# Tuning a nanobody against a DUF1687-domain protein

The target is a DUF1687-domain-containing protein.

Target sequence: MSLFRTLQHSPATLTIFHDATIPLSNILYKALSRAHFNLKDNSKHEFQIDLMQNKMPTLDQYQSLVRNCLPDSRSKSILHGCYPFLHDRRTSGSSHSEIVTTRGLGHHRGTFSEGEYSIIYDAFNKLHEGKATGKVDIEPSEIFRAPLVVDWDQNKIANDEESLVEILQKYTAE

Starting nanobody (VHH), numbered sequentially along the chain: DVQLQASGGGSVQAGGSLRLSCVASQNVLNSFSSGWYRQVPGSQRERVALILDELAIVAGSVEGRFTISRDNAKNSIYLQMNNLKPEDSAVYYCRADASGDYWGQGTQVTVSS

Computed backbone of the complex, before any changes:
């Protein structure tokens, strides 16, 4: 390994977990893409877009999110909103579905254990593979619901236009 | 031929419990998905609980009250129903989505107030 650098030598990475079937996800992806296209020459704060279409965070990414990106109740609410089976969704709408694991999981907790996340991750990916067969009557978005934007350099997350604007202020500042 | 036999229904007072069983004549319940649906006369069948690989999916209307489980050695799945409400009254059907789409004959659950 020959890479011994400060962060100043590479652009930031903004990951978007994107689902083109979800209108809000399209809005955020377009806003992120526009901000990237409008980056000024010689900008001190550049970023690259890491597009994760029809993907959810890996276990390692999830653990990084929980460790680094949840300093307050707002950020916790953003991450909770990406997993619709969590209890807090009951207060916000008409959802009456809840996903639980066969290992007795499904309690209303803010974070998943490693084992819980592996089960959910595998199910999400198998649902995407299985949707071509048309036999399962549950959508991957019931497990993980895009959009989620992660700025790994600022340790900030976004799931709506307001939170995305806050992330992008660093890159659009005068 | 694959046969799914559902049992364990009956009449119970509100707040009571029942445990439904579904036994398969062949190993089709260890498939990509299997689970329980219910139907009230005049309505469409609705999903109650599914097992998708190792993930259990439970309808919000029965959250915290119903638990699905699988016993592959007995070719069976189960639905433990606690704190039953009159609106849970329905015919409950088990289903397996394997090499084909298989349905049990149903078992009646009746919850009186």
């Amino acid at each position: 390994m020959s890479l011994f650098r400060t962060l100043q030598h590479s652009p930031a990475t903004l990951t978007i977990f994107h689902d083109a079937t979800i209108p809000l996800s399209n809005i955020l992806y377009k806003a992120l893409s526009r901000a990237h296209f409008n980056l000024k020459d010689n900008s001190k704060h550049e970023f690259q877009i890491d597009l994760m279409q029809n993907k959810m965070p890996t276990l390692d990414q999830y653990q990084s999110l929980v460790r680094n990106c949840l300093p307050d109740s707002r950020s916790k609410s953003i991450l909770h909103g990406c997993y619709p089976f969590l209890h807090d969704r009951r207060t916000s709408g008409s959802s009456h579905s809840e996903i639980v694991t066969t290992r007795g999981l499904g309690h209303h907790r803010g974070t998943f254990s490693e084992g819980e996340y592996s089960i959910i991750y595998d199910a999400f990916n198998k649902l995407h593979e299985g949707k071509a067969t048309g036999k399962v009557d549950i959508e991957p978005s019931e497990i993980f619901r895009a959009p989620l934007v992660v700025d790994w350099d600022q340790n900030k997350i976004a799931n709506d236009e307001e939170s995305l604007v806050e992330i992008l202020q660093k890159y659009t500042a005068e | 031929d694959v046969q799914l036999q559902a049992s364990g229904g009956g009449s119970v007072q509100a707040g009571g419990s029942l445990r439904l069983s579904c036994v398969a004549s062949q190993n089709v319940l260890n498939s990509f998905s299997s689970g329980w649906y219910r139907q009230v006369p005049g309505s469409q069948r609705e999903r109650v609980a599914l097992i998708l690989d190792e993930l259990a999916i439970v309808a919000g209307s029965v959250e915290g009250r119903f638990t699905i489980s699988r016993d592959n050695a007995k070719n069976s799945i189960y639905l433990q129903m606690n704190n039953l409400k009159p609106e849970d009254s329905a015919v409950y059907y088990c289903r397996a989505d394997a090499s084909g789409d298989y349905w049990g004959q149903g078992t009646q659950v009746t919850v009186s107030s």

All structures and binding effects described here were computed, and none was measured.

## Mutant 1: L55D

L55D was computed to be unfavorable relative to the starting design. In the nanobody's CDR2, Leu55 had nestled among target residues Ile99, Thr101, Ile119, Ala123 and Ile143, a mostly nonpolar group. With aspartate there, no reliable binding pose emerged. Burying a carboxylate means stripping away its water, and this pocket probably offered little in return.

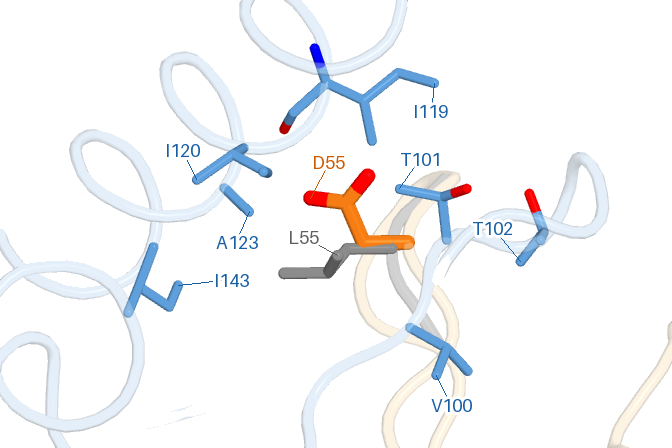
L55D overlaid on the earlier pose near target Thr101, Ile119, Ala123 and Ile143, with the old side chain gray, the new one orange and target residues blue. The close-ups each come from a single predicted structure, whose polar contacts are dashed; the text goes by what most predictions agree on, which may be fewer bonds.

## Mutant 2: L52D

L52D, also in CDR2, was computed to be strongly unfavorable. The nanobody's Leu52 had rested against Ala123 and Leu127 on a target helix, and the mutant could not be placed with confidence. Neither of those side chains can hydrogen-bond to aspartate, so the substitution likely traded a good hydrophobic fit for a stranded charge.

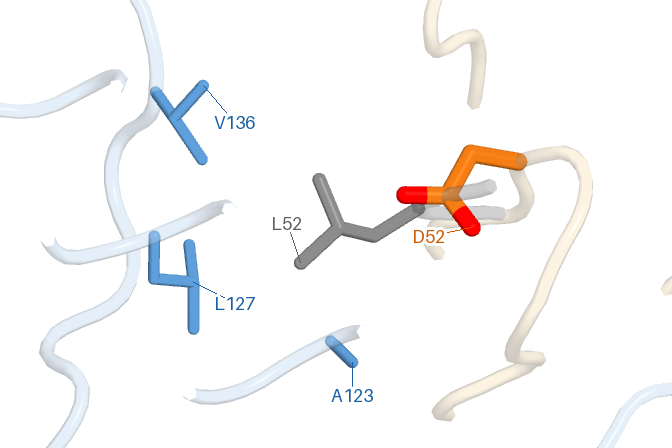
L52D overlaid on the earlier pose, with target Ala123, Leu127 and Val136.

## Mutant 3: L55Q/A56Y

Together, L55Q/A56Y were computed to be highly unfavorable, and the binding mode became uncertain. Beside the pocket-filling Leu55, the nanobody's Ala56 had paired its backbone with target Val100 and lain against Val100 and Thr101. Glutamine may have been too polar for the pocket, or tyrosine too large to sit against the target strand. The pair did not separate these possibilities.

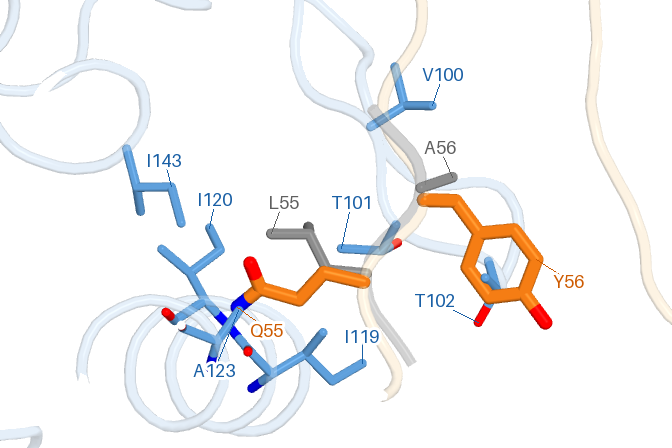
L55Q/A56Y superimposed on the earlier pose, near target Val100, Thr101, Ile119 and Ile143.

## Mutant 4: L55K

For L55K, the effect was computed to be very unfavorable. No dependable pose replaced the one in which the nanobody's Leu55 filled its pocket. Lysine has a long hydrocarbon stem, but it is unbranched and ends in a charge. With both charges now having fared poorly here, the pocket appeared to prefer a nonpolar occupant.

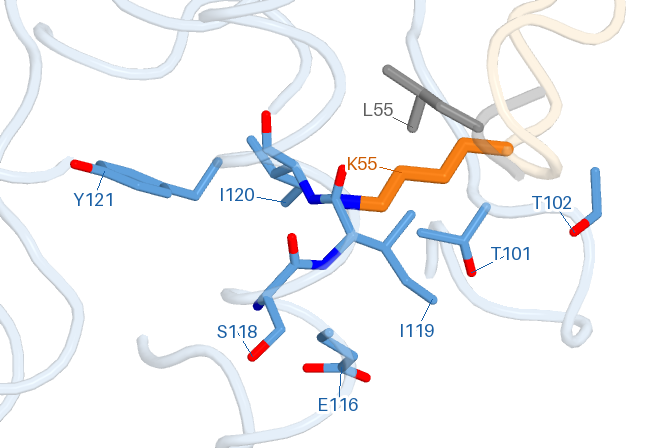
L55K laid onto the earlier pose, with target Thr101, Glu116, Ile119 and Ile120.

## Mutant 5: D97Q

The CDR3 substitution D97Q was computed to be favorable, making this the best design so far. The nanobody's Asp97 had only grazed target Lys135 and Val136, whereas glutamine hydrogen-bonded to the Lys135 backbone. Its longer reach and amide donor may have helped, as may removing a negative charge near target Asp137.

The pose also shifted. Nanobody Arg95 gained a salt bridge to target Asp137, and nanobody Leu50 met target Ile138. In exchange, CDR2 lost the contacts of Leu55 with target Ile119 and Ile57 with target Ile99, along with Val58's backbone hydrogen bond to target Glu98. The benefit may therefore have reflected the whole rearrangement.

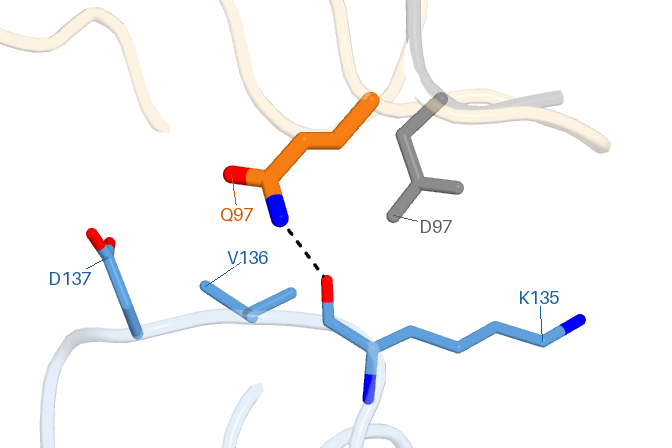
D97Q beside target Lys135, Val136 and Asp137.

## Mutant 6: L50P/E54D

Added to D97Q, L50P/E54D was computed to be favorable and became the best design so far. Both positions lie in CDR2. Proline kept leucine's contact with target Ile138, while aspartate kept glutamate's salt bridge to target Arg103 and its contact with Ile119. Position 54 also recovered a backbone hydrogen bond to target Thr102, present at the start but absent after D97Q.

A shorter acid could have drawn the loop closer, and proline could have stiffened it. Neither substitution was tested alone, so they shared the credit.

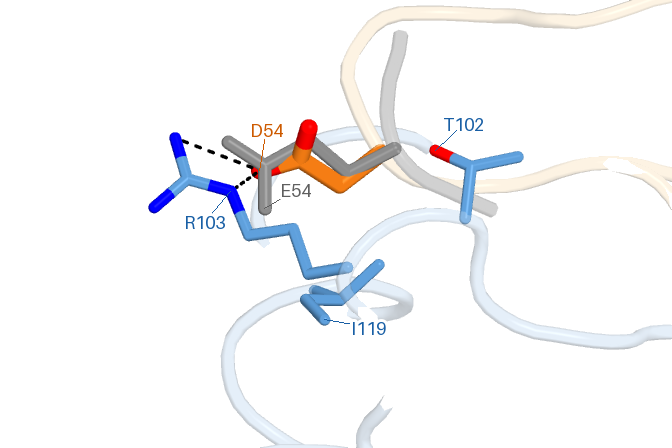
E54D with target Thr102, Arg103 and Ile119.

## Mutant 7: L55G/I57G

Against the best design so far, L55G/I57G was computed to be strongly unfavorable. The nanobody's Leu55 had occupied the pocket of target Ile99, Ile119, Ala123 and Ile143, and its Ile57 had leaned on target Ile138 and Glu142. The double glycine mutant had no well-defined pose. It introduced no charge, so the likely costs were lost nonpolar surface and a floppier loop.

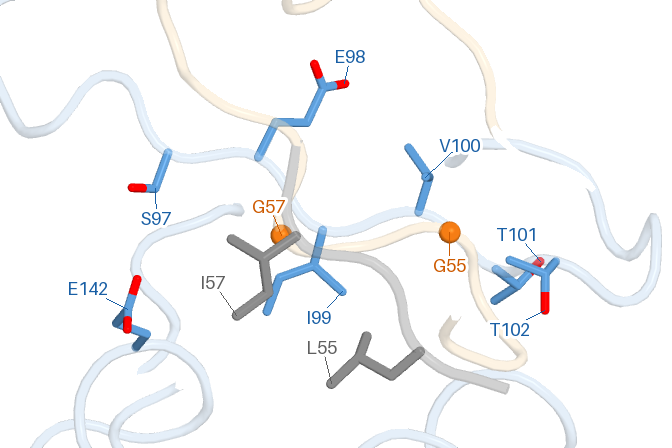
L55G/I57G overlaid on the earlier pose, near target Ile99, Val100, Thr101 and Glu142.

## Mutant 8: S33D/D54F

The combination S33D/D54F was computed to be very unfavorable and yielded no trustworthy pose. The nanobody's Ser33, in CDR1, had merely brushed target Val136, while its Asp54 had held the salt bridge to target Arg103. Phenylalanine cannot replace that charge pairing, which is one plausible explanation. A new acid near the nonpolar Val136 could also have contributed.

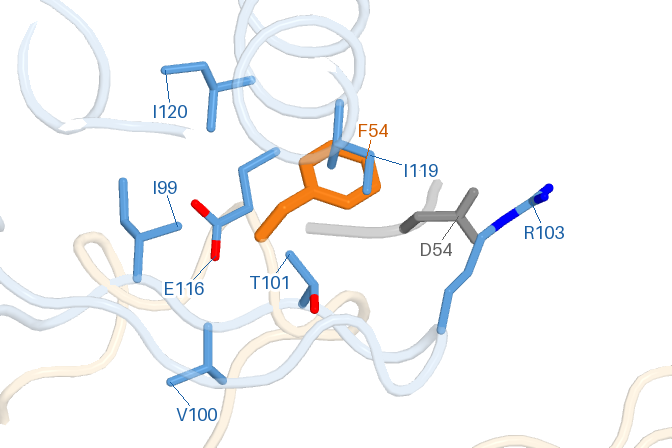
D54F placed on the earlier pose, with target Thr101, Arg103, Glu116 and Ile119.

## Mutant 9: Q97W

Q97W was computed to be roughly neutral, and glutamine was retained. Tryptophan likewise hydrogen-bonded to the backbone of target Lys135, and it added packing against Gly134 and Lys135. Meanwhile, the nanobody's Phe32 exchanged its contact with target Lys126 for one with Thr133. This site apparently had room for a large neutral hydrogen-bond donor, but the extra surface brought no net gain.

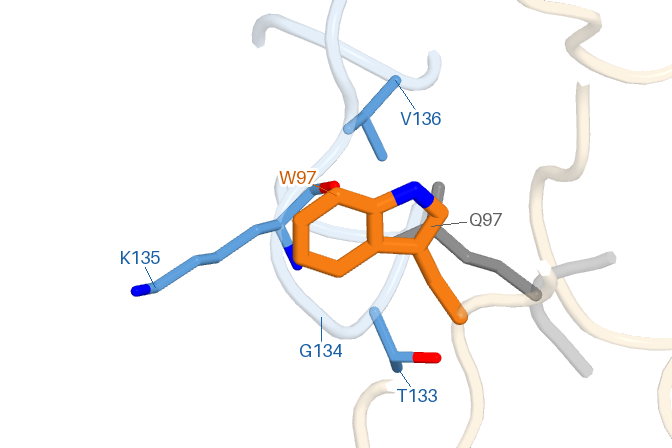
Q97W alongside target Thr133, Gly134, Lys135 and Val136.

## Mutant 10: V58A/R95K

V58A/R95K, a chemically conservative pair, was computed to be highly unfavorable, leaving the pose unresolved. The nanobody's Val58 had touched target Val100, and its Arg95 in CDR3 had formed the salt bridge to target Asp137. Alanine offers less surface, and lysine keeps the charge without arginine's reach or its flat, multiply hydrogen-bonding head. Either loss could have been responsible.

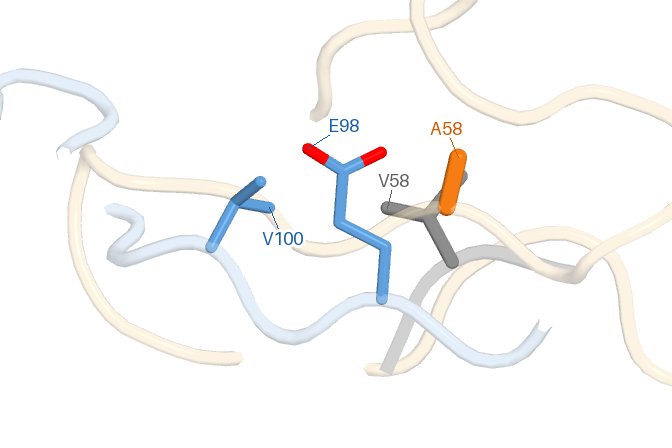
V58A overlaid on the earlier pose, next to target Glu98 and Val100.

## Mutant 11: A56V/I57R

A56V/I57R was computed to be strongly unfavorable, with no convincing placement on the target. The nanobody's Ala56 had made a backbone hydrogen bond to target Val100, and its Ile57 had contacted target Ile138 and Glu142. Arginine might have been expected to pair with Glu142, but it also put a charge beside Ile138. Valine's branch may additionally have crowded the backbone pairing.

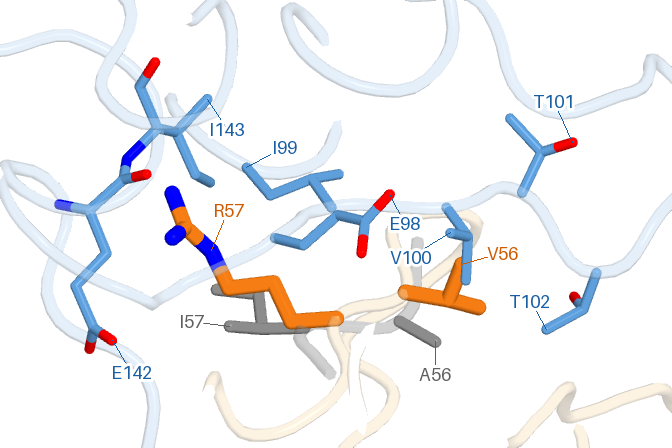
A56V/I57R superimposed on the earlier pose, with target Ile99, Val100, Glu142 and Ile143.

## Mutant 12: D54S/L55Y

The effect of D54S/L55Y was computed to be very unfavorable, and the resulting pose was unreliable. Serine removed the nanobody charge that had paired with target Arg103. Tyrosine brought a larger, hydroxyl-tipped ring to the position that had fitted among target Ile99, Ile119, Ala123 and Ile143. Both plausibly hurt, though their separate effects remained unknown.

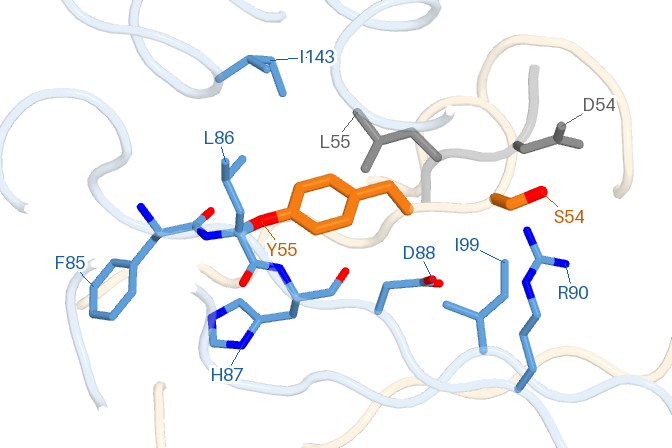
D54S/L55Y with target Phe85, His87, Ile99 and Ile143.

## Mutant 13: D53G

D53G was computed to be favorable and was carried forward in the best design so far. The nanobody's Asp53 had packed against target Lys126 and formed a salt bridge with it, whereas glycine only skimmed Lys126 and Thr102. The contacts did not explain the improvement. Perhaps glycine eased the CDR2 turn, and an exposed salt bridge had been worth little.

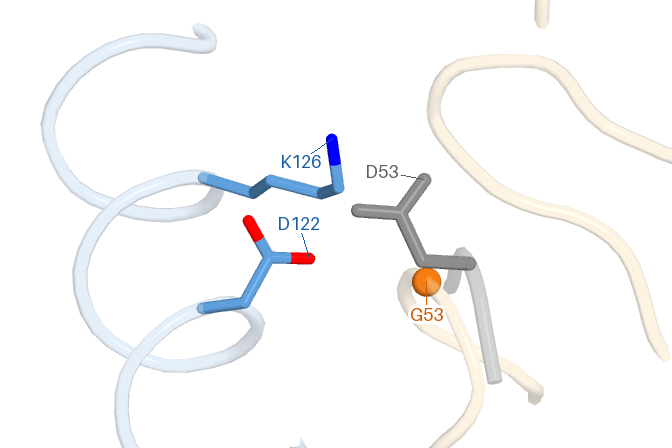
D53G near target Asp122 and Lys126.

## Mutant 14: F32L/Q97D

On that background, F32L/Q97D was computed to be unfavorable. In CDR1, Phe32 had spanned target Lys126, Gly130 and Val136, but leucine reached only Val136. The nanobody's Gln97 had by now been only lightly touching the target, and aspartate packed on target Lys135 and hydrogen-bonded to the Val136 backbone. Those gains were evidently insufficient, perhaps outweighed by the lost aromatic surface or by the return of an acid near target Asp137.

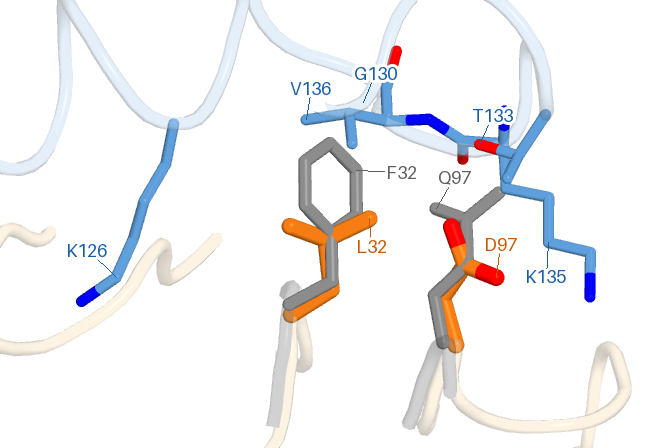
F32L/Q97D with target Lys126, Gly130, Lys135 and Val136.

## Mutant 15: S34V/V58Y

S34V/V58Y was computed to be unfavorable compared with the best design so far. Position 34 in CDR1 had no lasting target contact with either side chain, and nanobody Tyr58 lay on target Val100 as valine had.

The differences appeared elsewhere. Nanobody Phe32 gained contacts with target Ala123 and Leu127, and nanobody Leu52 with target Ile138. However, framework Tyr37 lost its hydrogen bond and packing with target Asp137, and framework Arg47 stopped packing against that residue. Loosening the hold on Asp137 may have cost more than the new nonpolar contacts returned.

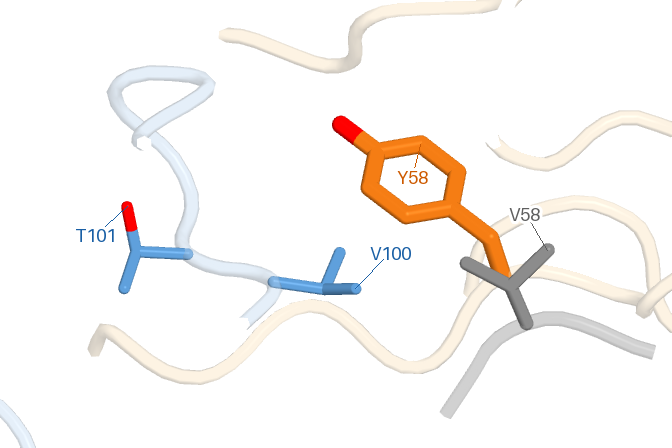
V58Y beside target Val100 and Thr101.

## What this target wants from a binder

The best design overall was mutant 13, carrying L50P/D53G/E54D/D97Q. It was computed to be far more favorable than the start, with a confidently predicted interface.

Final sequence: DVQLQASGGGSVQAGGSLRLSCVASQNVLNSFSSGWYRQVPGSQRERVAPILGDLAIVAGSVEGRFTISRDNAKNSIYLQMNNLKPEDSAVYYCRAQASGDYWGQGTQVTVSS

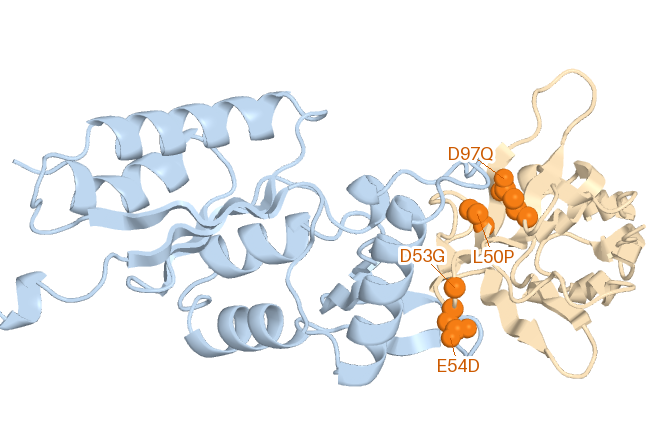
The final complex, with the target pale blue, the nanobody pale orange and side chains that differ from the start as orange spheres.

The predictions favored a hydrophobic CDR2 core. Nanobody Leu52 covered target Ala123, Lys126 and Leu127, while Leu55 sat among target Phe85, Ile99, Ala123 and Ile143. These leucines had the clearest support, from single substitutions. Evidence from paired substitutions was consistent with keeping a small Ala56 against target Val100, a nonpolar Ile57 against target Ile138, and the nanobody's Val58 and aromatic Phe32.

Around that core, the predictions favored an acid at nanobody position 54 facing target Arg103, with aspartate arriving alongside Pro50. They also supported preserving the framework's hold on target Asp137 through Tyr37 and Arg47, the latter also pairing with target Glu142. Glycine was preferred to aspartate at nanobody position 53, and a neutral hydrogen-bond donor suited position 97.

The main thing to avoid, by these predictions, was charge at nanobody positions 52 and 55. Every pair that altered position 55, 56 or 57 also fared much worse, as did those removing the acid at 54 or changing Val58 and Arg95 together.